Shaping a nanobody against maize PYRD

The target is the chloroplast riboflavin biosynthesis protein PYRD from Zea mays: PRLAAGALSGRCQAQAAGDLDDAHYMRRCVELARKAAGHTSPNPMVGCVIVRDGRVVGEGFHPKAGQPHAEVFALRDAGNLAENATAYVSLEPCNHYGRTPPCTEALINAKVKEVVVGMTDPNPIVASKGIEKLQGAGISVRVGVEEALCRKLNEAYIHRMLTGKAFATLRATLSMNGIITNQIGKGADQSGGYYSQLMKEYDGVIISSDLAKMSALPLSREAGTNQPLCIIIAQGESSRLHIPSLSQEHASRAIVLADSPVTVEPAGVEVAVFRQIDLESILQLLAQRGLCSVLVDFREAGESFASLLNDFQEDKLVQKVVVEVLPFWLASDGLSNLAFGGSQSFPLKNLELRDVNGSVLLEGYV

The starting binder is a 122-residue nanobody: EVQLVESGGGLVQPGRSLTLSCAASGFTFSEYSMGWYRQAPGKQRELVAAINSGSTLYADSVKGRFTISRDNAKNSIYLQMNSLRPEDTALYYCATKGYYYGSGKYTPLDYWGQGTQVTVSS

Predicted structure:
């Protein structure tokens, strides 16, 4: 027996031969949920699969904030076949009223026999409330199937919920000999490229004022994308900041965070002034605005912008790092790498790498 | 080699129109914001209009009268100038900033054309 329960877990004795079927259906929930990447914030991504007699009879996912939840779509898809079925859901069903009835009520009304939950709601105020409601209605509930995968799916949502700060990824580009460069790899910002995908997946992107003055603001070229909020850091800026690529009509796509009053062109761009700009305060502000995830795009980074990163490992302000290594050996001419600061060395966790159109993309957790 | 070549300037009467063109070469045109700047005699160079992949920006003094556009297939940007006024008289420059990738190197891209003269007088 290749996957006997005793061989895989010393503590999950209730997970008998059916665990592989549960894992299969929960992984499908995760696949479905990913269809809404970039569209659900501040809501989590959620998928739901309804199974009856060993067959999927309904599927759904939460497509965007303000739309019905995954369970509602899956139950509509299943129709009458939901009765006495098992509902798999990647996140604990909600038990509160909003624009639609709570998902717990929908599952109860559909008379599902059992609900299998990937993870409980990370919000301590509401954690387990959905599970308790379902159990109170006589529905069997199992929790923790593919929990690690479900948590990874919503790592930014969980981080914001638990810390009050946005989940941050640092993105940088290096030459083969370790020199930080200001360019991205060939094709990375085109449809299907990793940079374009990052812009789809992150709620906001933090850039220097120098980049904003010199280049088009970062955007995704994936179809149907909600573009990230562009957060422009203006430290030591003169009284005016010109963003030539931004139209007044699209001023809401950017916010300027400044250490002194600044007049921004175009008019209508929001400006927030801090006594001292630091990454922790930025991440808190962005979370308060509903952003779960931000990308720090380290390009055109002068000393002031680079200083935001001095504290990131000490204060756990960055959770993930993405480095593109370009296939070039650059001459060292004194325009050397900026130190990211910090006083300690640390290993990255869960390192992954892939070839991206002749470059290497390295990803790891702090 | 990066080149930006402007054309279309000339002498025109107030209230008339002109179209400026800028042909670009030597970098990946579609990845960068392009802009029109102008410098009147005795004044600092100022941004007139800019365009990126989906957005435009205009100086207040030309809004409603000037239109910037780009044609990525021809590596060109254009400035349609309507309802010209004497205060629009200036040397008009095409410009780009950023980095470009060519010949195996990332090179800062902060280039200006030679300019094309627009003179508006009766």
């Amino acid at each position: 027996p290749r996957l006997a329960a005793g061989a895989l877990s010393g503590r999950c004795q209730a997970q008998a031969a059916g665990d592989l079927d549960d894992a299969h259906y929960m992984r499908r929930c995760v696949e479905l949920a990913r269809k809404a990447a970039g569209h659900t914030s501040p809501n989590p991504m959620v998928g739901c699969v309804i199974v009856r007699d060993g067959r999927v009879v309904g599927e759904g996912f939460h497509p965007k904030a303000g739309q019905p939840h995954a369970e509602v779509f899956a139950l509509r898809d299943a129709g009458n076949l939901a009765e006495n079925a098992t509902a798999y859901v990647s996140l604990e069903p909600c038990n509160h009223y909003g624009r639609t009835p709570p998902c717990t009520e929908a599952l109860i009304n559909a008379k599902v026999k059992e609900v299998v939950v990937g993870m409980t709601d990370p919000n301590p105020i509401v954690a387990s409330k959905g599970i308790e409601k379902l159990q109170g209605a006589g529905i069997s509930v199992r929790v923790g199937v593919e929990e690690a995968l479900c948590r990874k799916l919503n790592e930014a949502y969980i981080h914001r919920m638990l810390t009050g700060k946005a989940f941050a990824t640092l993105r940088a580009t290096l030459s083969m000999n370790g020199i930080i460069t200001n360019q991205i790899g060939k094709g990375a910002d085109q449809s299907g490229g990793y940079y374009s995908q990052l812009m789809k997946e992150y709620d906001g992107v933090i850039i220097s004022s120098d980049l904003a003055k010199m280049s088009a603001l970062p955007l995704s070229r994936e179809a149907g994308t909600n573009q990230p909020l562009c957060i422009i850091i203006a430290q030591g800026e003169s009284s005016r900041l010109h963003i030539p690529s931004l139209s007044q009509e699209h001023a809401s796509r950017a916010i300027v965070l400044a250490d002194s009053p600044v007049t921004v062109e175009p008019a209508g761009v929001e400006v927030a002034v801090f006594r001292q700009i630091d990454l922790e305060s930025i991440l808190q502000l962005l979370a308060q605005r509903g952003l779960c995830s931000v990308l720090v795009d380290f390009r055109e980074a002068g000393e002031s912008f680079a200083s935001l990163l001095n504290d990131f490992q000490e204060d756990k302000l960055v959770q993930k790092v993405v480095v593109e290594v370009l296939p070039f050996w650059l001459a060292s001419d004194g325009l050397s790498n900026l130190a990211f600061g910090g006083s300690q060395s640390f290993p990255l966790k869960n390192l992954e790498l892939r070839d991206v159109n002749g470059s290497v993309l390295l990803e790891g957790y702090v | 080699e990066v080149q930006l070549v402007e054309s279309g300037g000339g002498l025109v009467q107030p209230g008339r129109s002109l179209t400026l063109s800028c042909a670009a070469s030597g970098f990946t045109f579609s990845e960068y914001s392009m802009g029109w700047y102008r410098q009147a005699p005795g004044k600092q160079r100022e941004l007139v209009a800019a365009i990126n992949s989906g957005s435009t920006l205009y100086a207040d003094s030309v809004k409603g009268r000037f239109t910037i556009s780009r044609d990525n297939a021809k590596n060109s940007i254009y400035l349609q100038m309507n309802s010209l006024r004497p205060e629009d008289t200036a040397l008009y420059y095409c410009a780009t900033k950023g980095y470009y990738y060519g010949s195996g190197k990332y090179t800062p891209l902060d280039y200006w054309g030679q300019g094309t003269q627009v003179t508006v007088s009766s």

The site combines target helices carrying Val72, Phe73, Arg76, Asn80, Leu81, Ala106 and Asn109 with neighbouring loops and strand residues such as Arg52 and Val57. Numbering runs sequentially along each chain, without an antibody scheme. All structures and outcomes come from comparing computer-predicted interfaces, and none is measured. The starting nanobody, our initial working design, has no reliable placement on PYRD.

Does the p.Ser55His, p.Gly104Met variant improve predicted binding?

Result: No, it is neither better nor worse. With bulkier side chains in the binding loops CDR2 and CDR3, the nanobody still finds no convincing position, and both mutations are dropped.

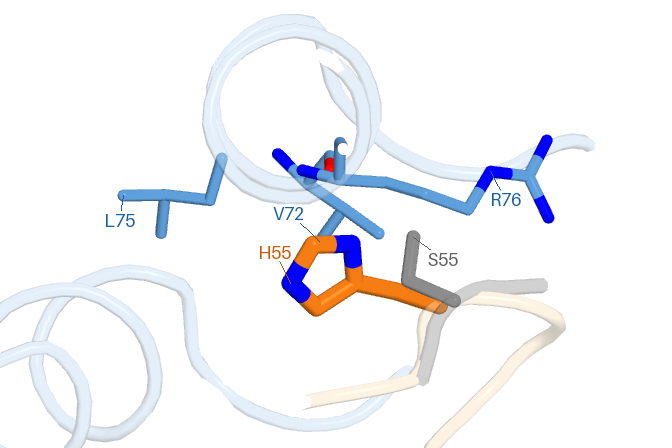
The p.Ser55His mutation, with the old binder overlaid on the new pose, the old side chain gray, the new one orange, and target Val72, Leu75 and Arg76 blue. Dashes in these pictures mark polar contacts in a single prediction; the text goes by what most predictions agree on, which may be fewer bonds.

Following p.Leu57Trp and p.Gly104Asn, how does the binder compare with the working design?

Result: It is predicted to bind just as poorly. A large aromatic in CDR2 and an amide in CDR3 leave the placement uncertain, so there are no contacts to interpret. Neither is kept.

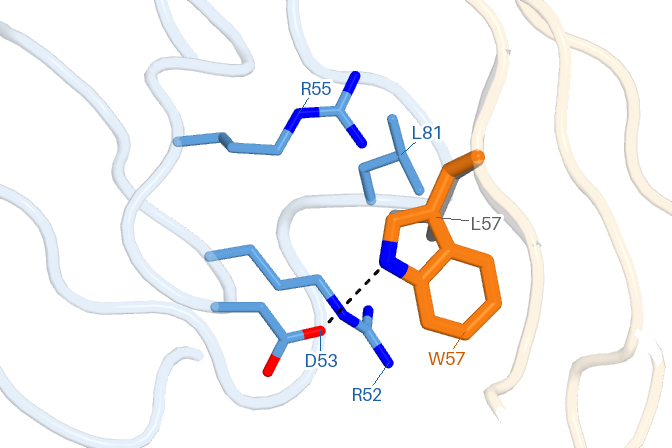
The p.Leu57Trp mutation, old binder overlaid on the new pose, with target Arg52, Asp53, Arg55 and Leu81.

How do p.Tyr101Ile, p.Gly102Thr and p.Pro108Tyr alter the way the binder recognises the target?

Result: Predicted recognition improves greatly, and this becomes the working design. The nanobody now has a defined pose. In CDR3, Ile101 nestles against target Val72, Phe73 and Arg76, Tyr108 rests on target Asn109, and Thr102 makes no lasting contact. A branched hydrocarbon plausibly suits the greasy valine and phenylalanine patch, but the three mutations arrive together and share the credit.

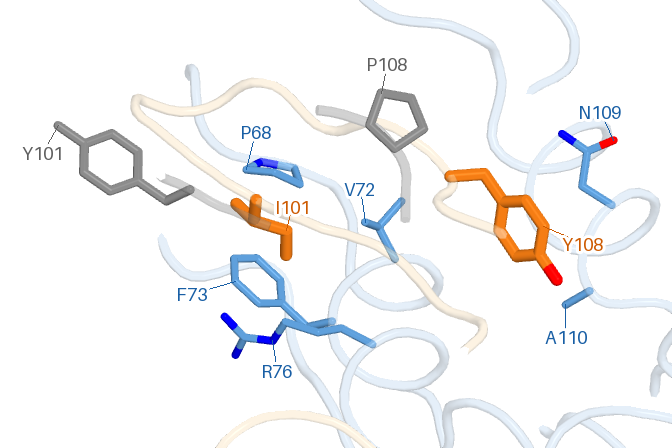
The p.Tyr101Ile and p.Pro108Tyr mutations, old binder overlaid on the new pose, with target Val72, Phe73, Arg76 and Asn109.

What is the predicted binding consequence of p.Tyr100Glu, p.Gly104Ser and p.Tyr108Trp?

Result: None. Binder position 100 stays off the target, Ser104 only grazes it, and Trp108 reaches target Ala110 as well as Asn109. Binder Glu31 gains a salt bridge to target Arg76, yet the additions bring no clear benefit. The working design stands.

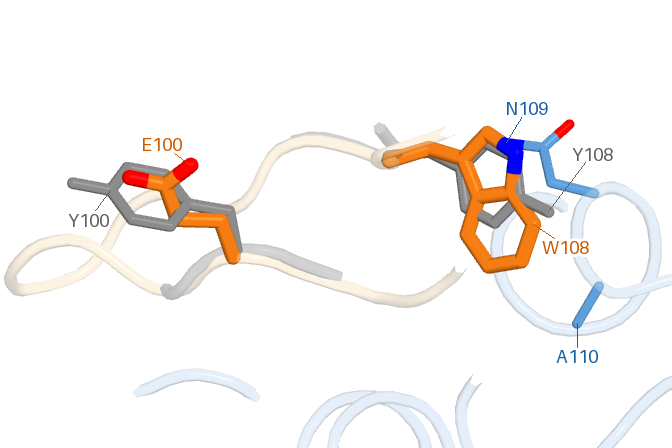
The p.Tyr108Trp and p.Tyr100Glu mutations, with target Asn109 and Ala110.

Do p.Met34Tyr, p.Ala50His and p.Tyr108Gln improve predicted binding?

Result: No, this is a large regression, and it is discarded. The pose shifts, and binder Ser33 and the backbone at 34, both in CDR1, lose their hydrogen bonds to target Asn80. Binder His50 still meets target Leu81, and Gln108 bonds to the backbone of target Asn109. Extra bulk at 34 and 50 may push the nanobody out of register, though no mutation is tested alone.

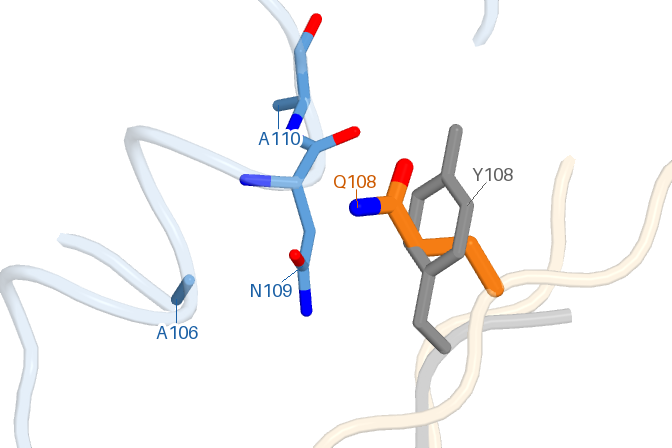
The p.Tyr108Gln mutation, with target Ala106, Asn109 and Ala110.

Following p.Leu57Phe and p.Thr107Lys, how does the binder compare with the working design?

Result: It is predicted to bind worse and is set aside. In CDR2, Phe57 keeps leucine's contacts with target Arg52 and Leu81 but loses Asp53, while binder position 107 stays clear of the target. Binder Ser33 and Met34 give up contacts with target Asn80, which may explain the decline.

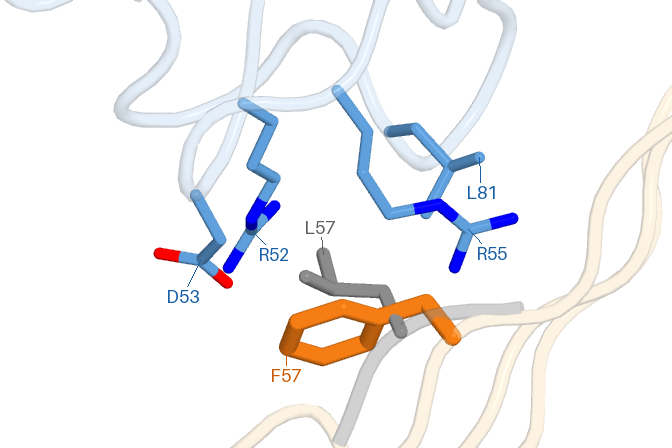
The p.Leu57Phe mutation, with target Arg52, Asp53, Arg55 and Leu81.

How do p.Tyr100Glu, p.Gly104Thr and p.Thr107Lys alter recognition?

Result: Modelled recognition improves slightly, and all three join the working design. Where binder Gly104 only skimmed the target's loops, Thr104 settles against target Gly66. Binder Glu100 and Lys107, like their predecessors, have no stable partner on PYRD. Threonine's added packing is a possible explanation, but its contribution is not isolated.

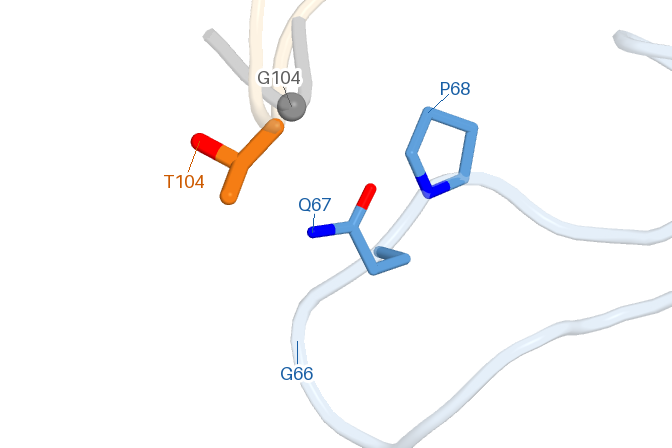
The p.Gly104Thr mutation, with target Gly66, Gln67 and Pro68.

What does p.Gly98Tyr mean for predicted binding?

Result: Decline. This CDR3 glycine brushes target Gly79, whereas tyrosine finds no steady partner. Binder Ala95 and Lys97 lose backbone hydrogen bonds to target Asn80, although binder Tyr106 gains contacts elsewhere. Glycine probably permits a loop shape that a large ring disrupts, and it stays.

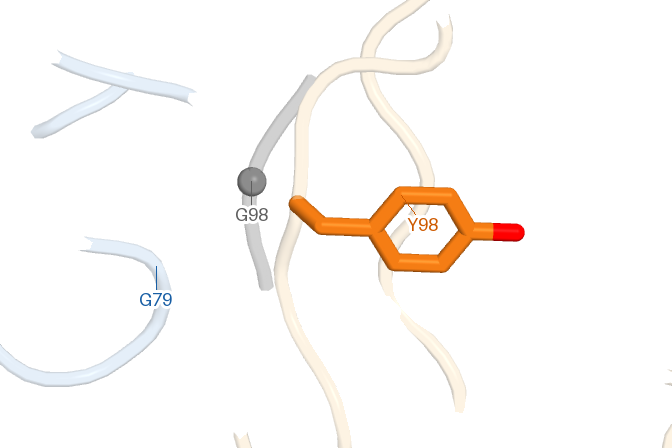
The p.Gly98Tyr mutation, with target Gly79.

Do p.Ser53Lys, p.Thr96Ile and p.Ser103Gly improve predicted binding?

Result: No, this is probably a regression. In CDR2, Lys53 loses serine's faint contact with target Asp77. Binder positions 96 and 103 remain marginal to the interface, and binder Tyr106 comes away from target Thr100. The cause is unclear, and the working design is unchanged.

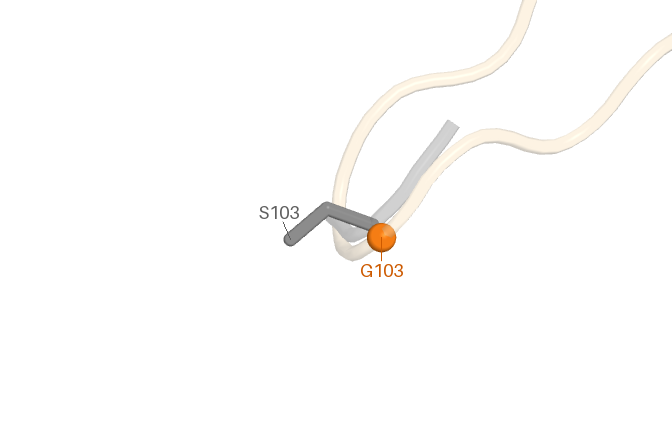
The p.Ser103Gly mutation, with no target residue near enough to draw.

Following p.Thr96Leu alone, how does the binder compare?

Result: It is expected to bind comparably. At the base of CDR3, leucine grazes target Asn80 much as threonine does. Further along that loop, Thr104 and Tyr106 gain hydrogen bonds to the target, while Asn52 and Thr56 in CDR2 lose some. The changes may cancel out, and the variant is not adopted.

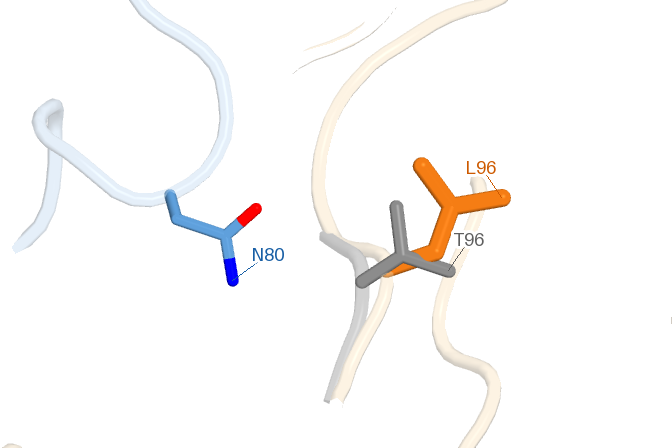
The p.Thr96Leu mutation, with target Asn80.

How does pairing p.Ser53Lys with p.Thr96Leu alter recognition?

Result: Predicted recognition improves slightly, and both are carried forward. Binder Leu96 still only grazes target Asn80, and binder Tyr106 gains a hydrogen bond to the backbone of target Pro102. Since leucine alone is neutral, binder Lys53 appears to tip the balance in this pairing. It has no persistent target contact, so the reason is unclear.

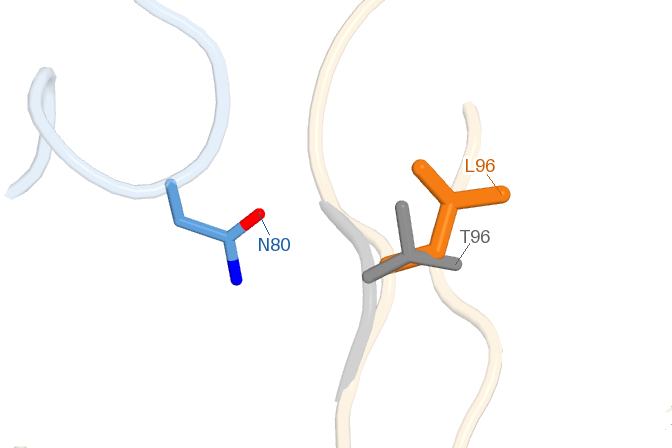
The p.Thr96Leu mutation, shown with target Asn80.

What is the predicted binding consequence of p.Ser55Tyr and p.Ile101Leu?

Result: Decline. Binder Tyr55 lies more fully against target Arg55, Val57 and Leu81 than serine did, and binder Leu101 covers the same patch as isoleucine. However, binder Ser33, Met34 and Ala50 lose contacts with target Asn80, apparently a poor trade. Neither mutation is kept.

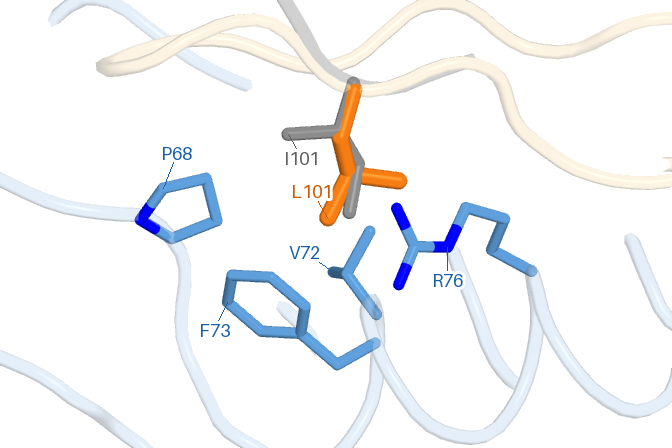
The p.Ile101Leu mutation, with target Pro68, Val72, Phe73 and Arg76.

Do p.Leu96Val, p.Ser103Gly and p.Tyr108Trp improve predicted binding?

Result: No, they bring a slight regression and are dropped. Binder positions 96 and 103 remain peripheral. Binder Trp108 adds contact with target Ala110 but forfeits tyrosine's hydrogen bond to the backbone of target Asn109. Binder Asn52, Lys97 and Tyr99 also lose bonds to target Ala78, Asn80 and Ala106, respectively, which may outweigh the broader ring contact.

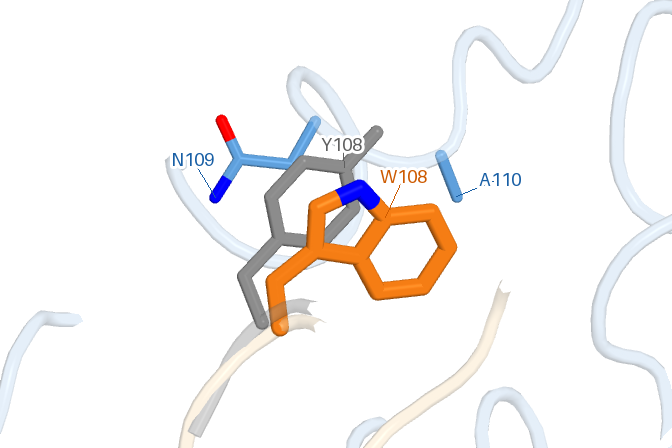
The p.Tyr108Trp mutation, with target Asn109 and Ala110.

Following p.Ser33Asn, how does the binder compare with the working design?

Result: It is predicted to bind far worse, so serine stays. Binder Ser33 fits against target Gly79 and Asn80, hydrogen bonding to both backbone and side chain of the latter. Its replacement bonds to the backbone of target Asp77 instead, and binder Met34 and Ala50 also lose their hold on Asn80. A new salt bridge from binder Lys53 to target Asp77 does not compensate. The longer amide is probably too big for this spot.

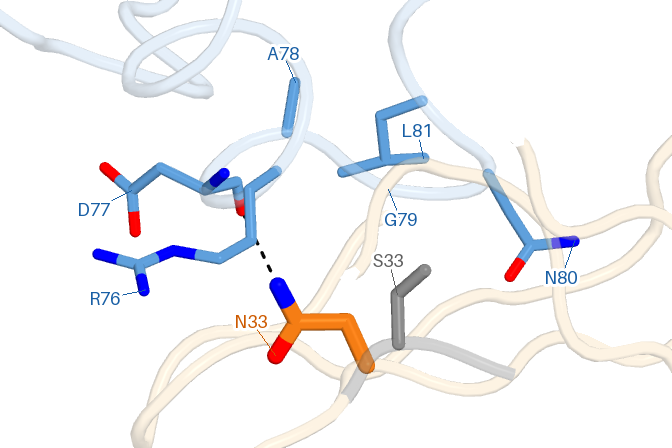
The p.Ser33Asn mutation, with target Asp77, Gly79, Asn80 and their neighbours.

The best design carries p.Ser53Lys, p.Thr96Leu, p.Tyr100Glu, p.Tyr101Ile, p.Gly102Thr, p.Gly104Thr, p.Thr107Lys and p.Pro108Tyr. It has a confidently modelled interface and is predicted to bind far better than the start.

Its sequence is: EVQLVESGGGLVQPGRSLTLSCAASGFTFSEYSMGWYRQAPGKQRELVAAINKGSTLYADSVKGRFTISRDNAKNSIYLQMNSLRPEDTALYYCALKGYEITSTKYKYLDYWGQGTQVTVSS

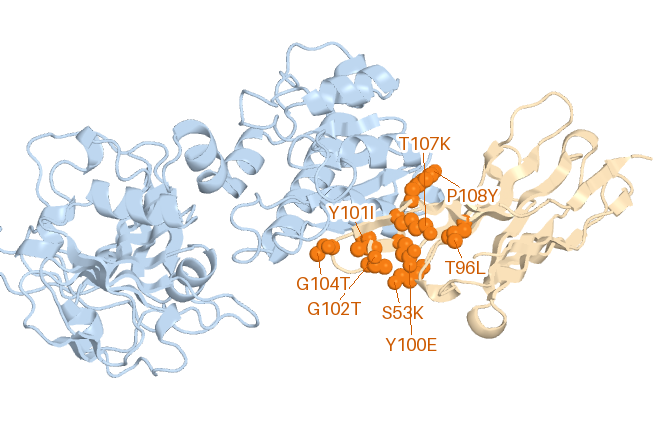
The whole final complex, with the target pale blue, the binder pale orange and side chains that differ from the start as orange spheres.

Above all, the predictions favor a binder that surrounds target Asn80. Binder Ser33, framework Tyr37 and the backbones of Met34, Ala95 and Lys97 supply its hydrogen bonds, while Ala50, Asn52 and Leu57 cover neighbouring target Leu81. The clearest single-mutation evidence supports a small hydroxyl side chain at binder position 33 and glycine at 98.

In CDR3, they favor branched, hydrophobic Ile101 against target Val72 and Phe73, threonine at 104 beside target Gly66, and tyrosines at 99, 106 and 108 that combine packing with hydrogen bonds to the target backbone, though none of these is tested alone. They disfavor added bulk at binder positions 33 and 98, and possibly at 34, 50, 55 and 57. Extra packing or a new salt bridge is not predicted to pay when it loosens the hold on target Asn80.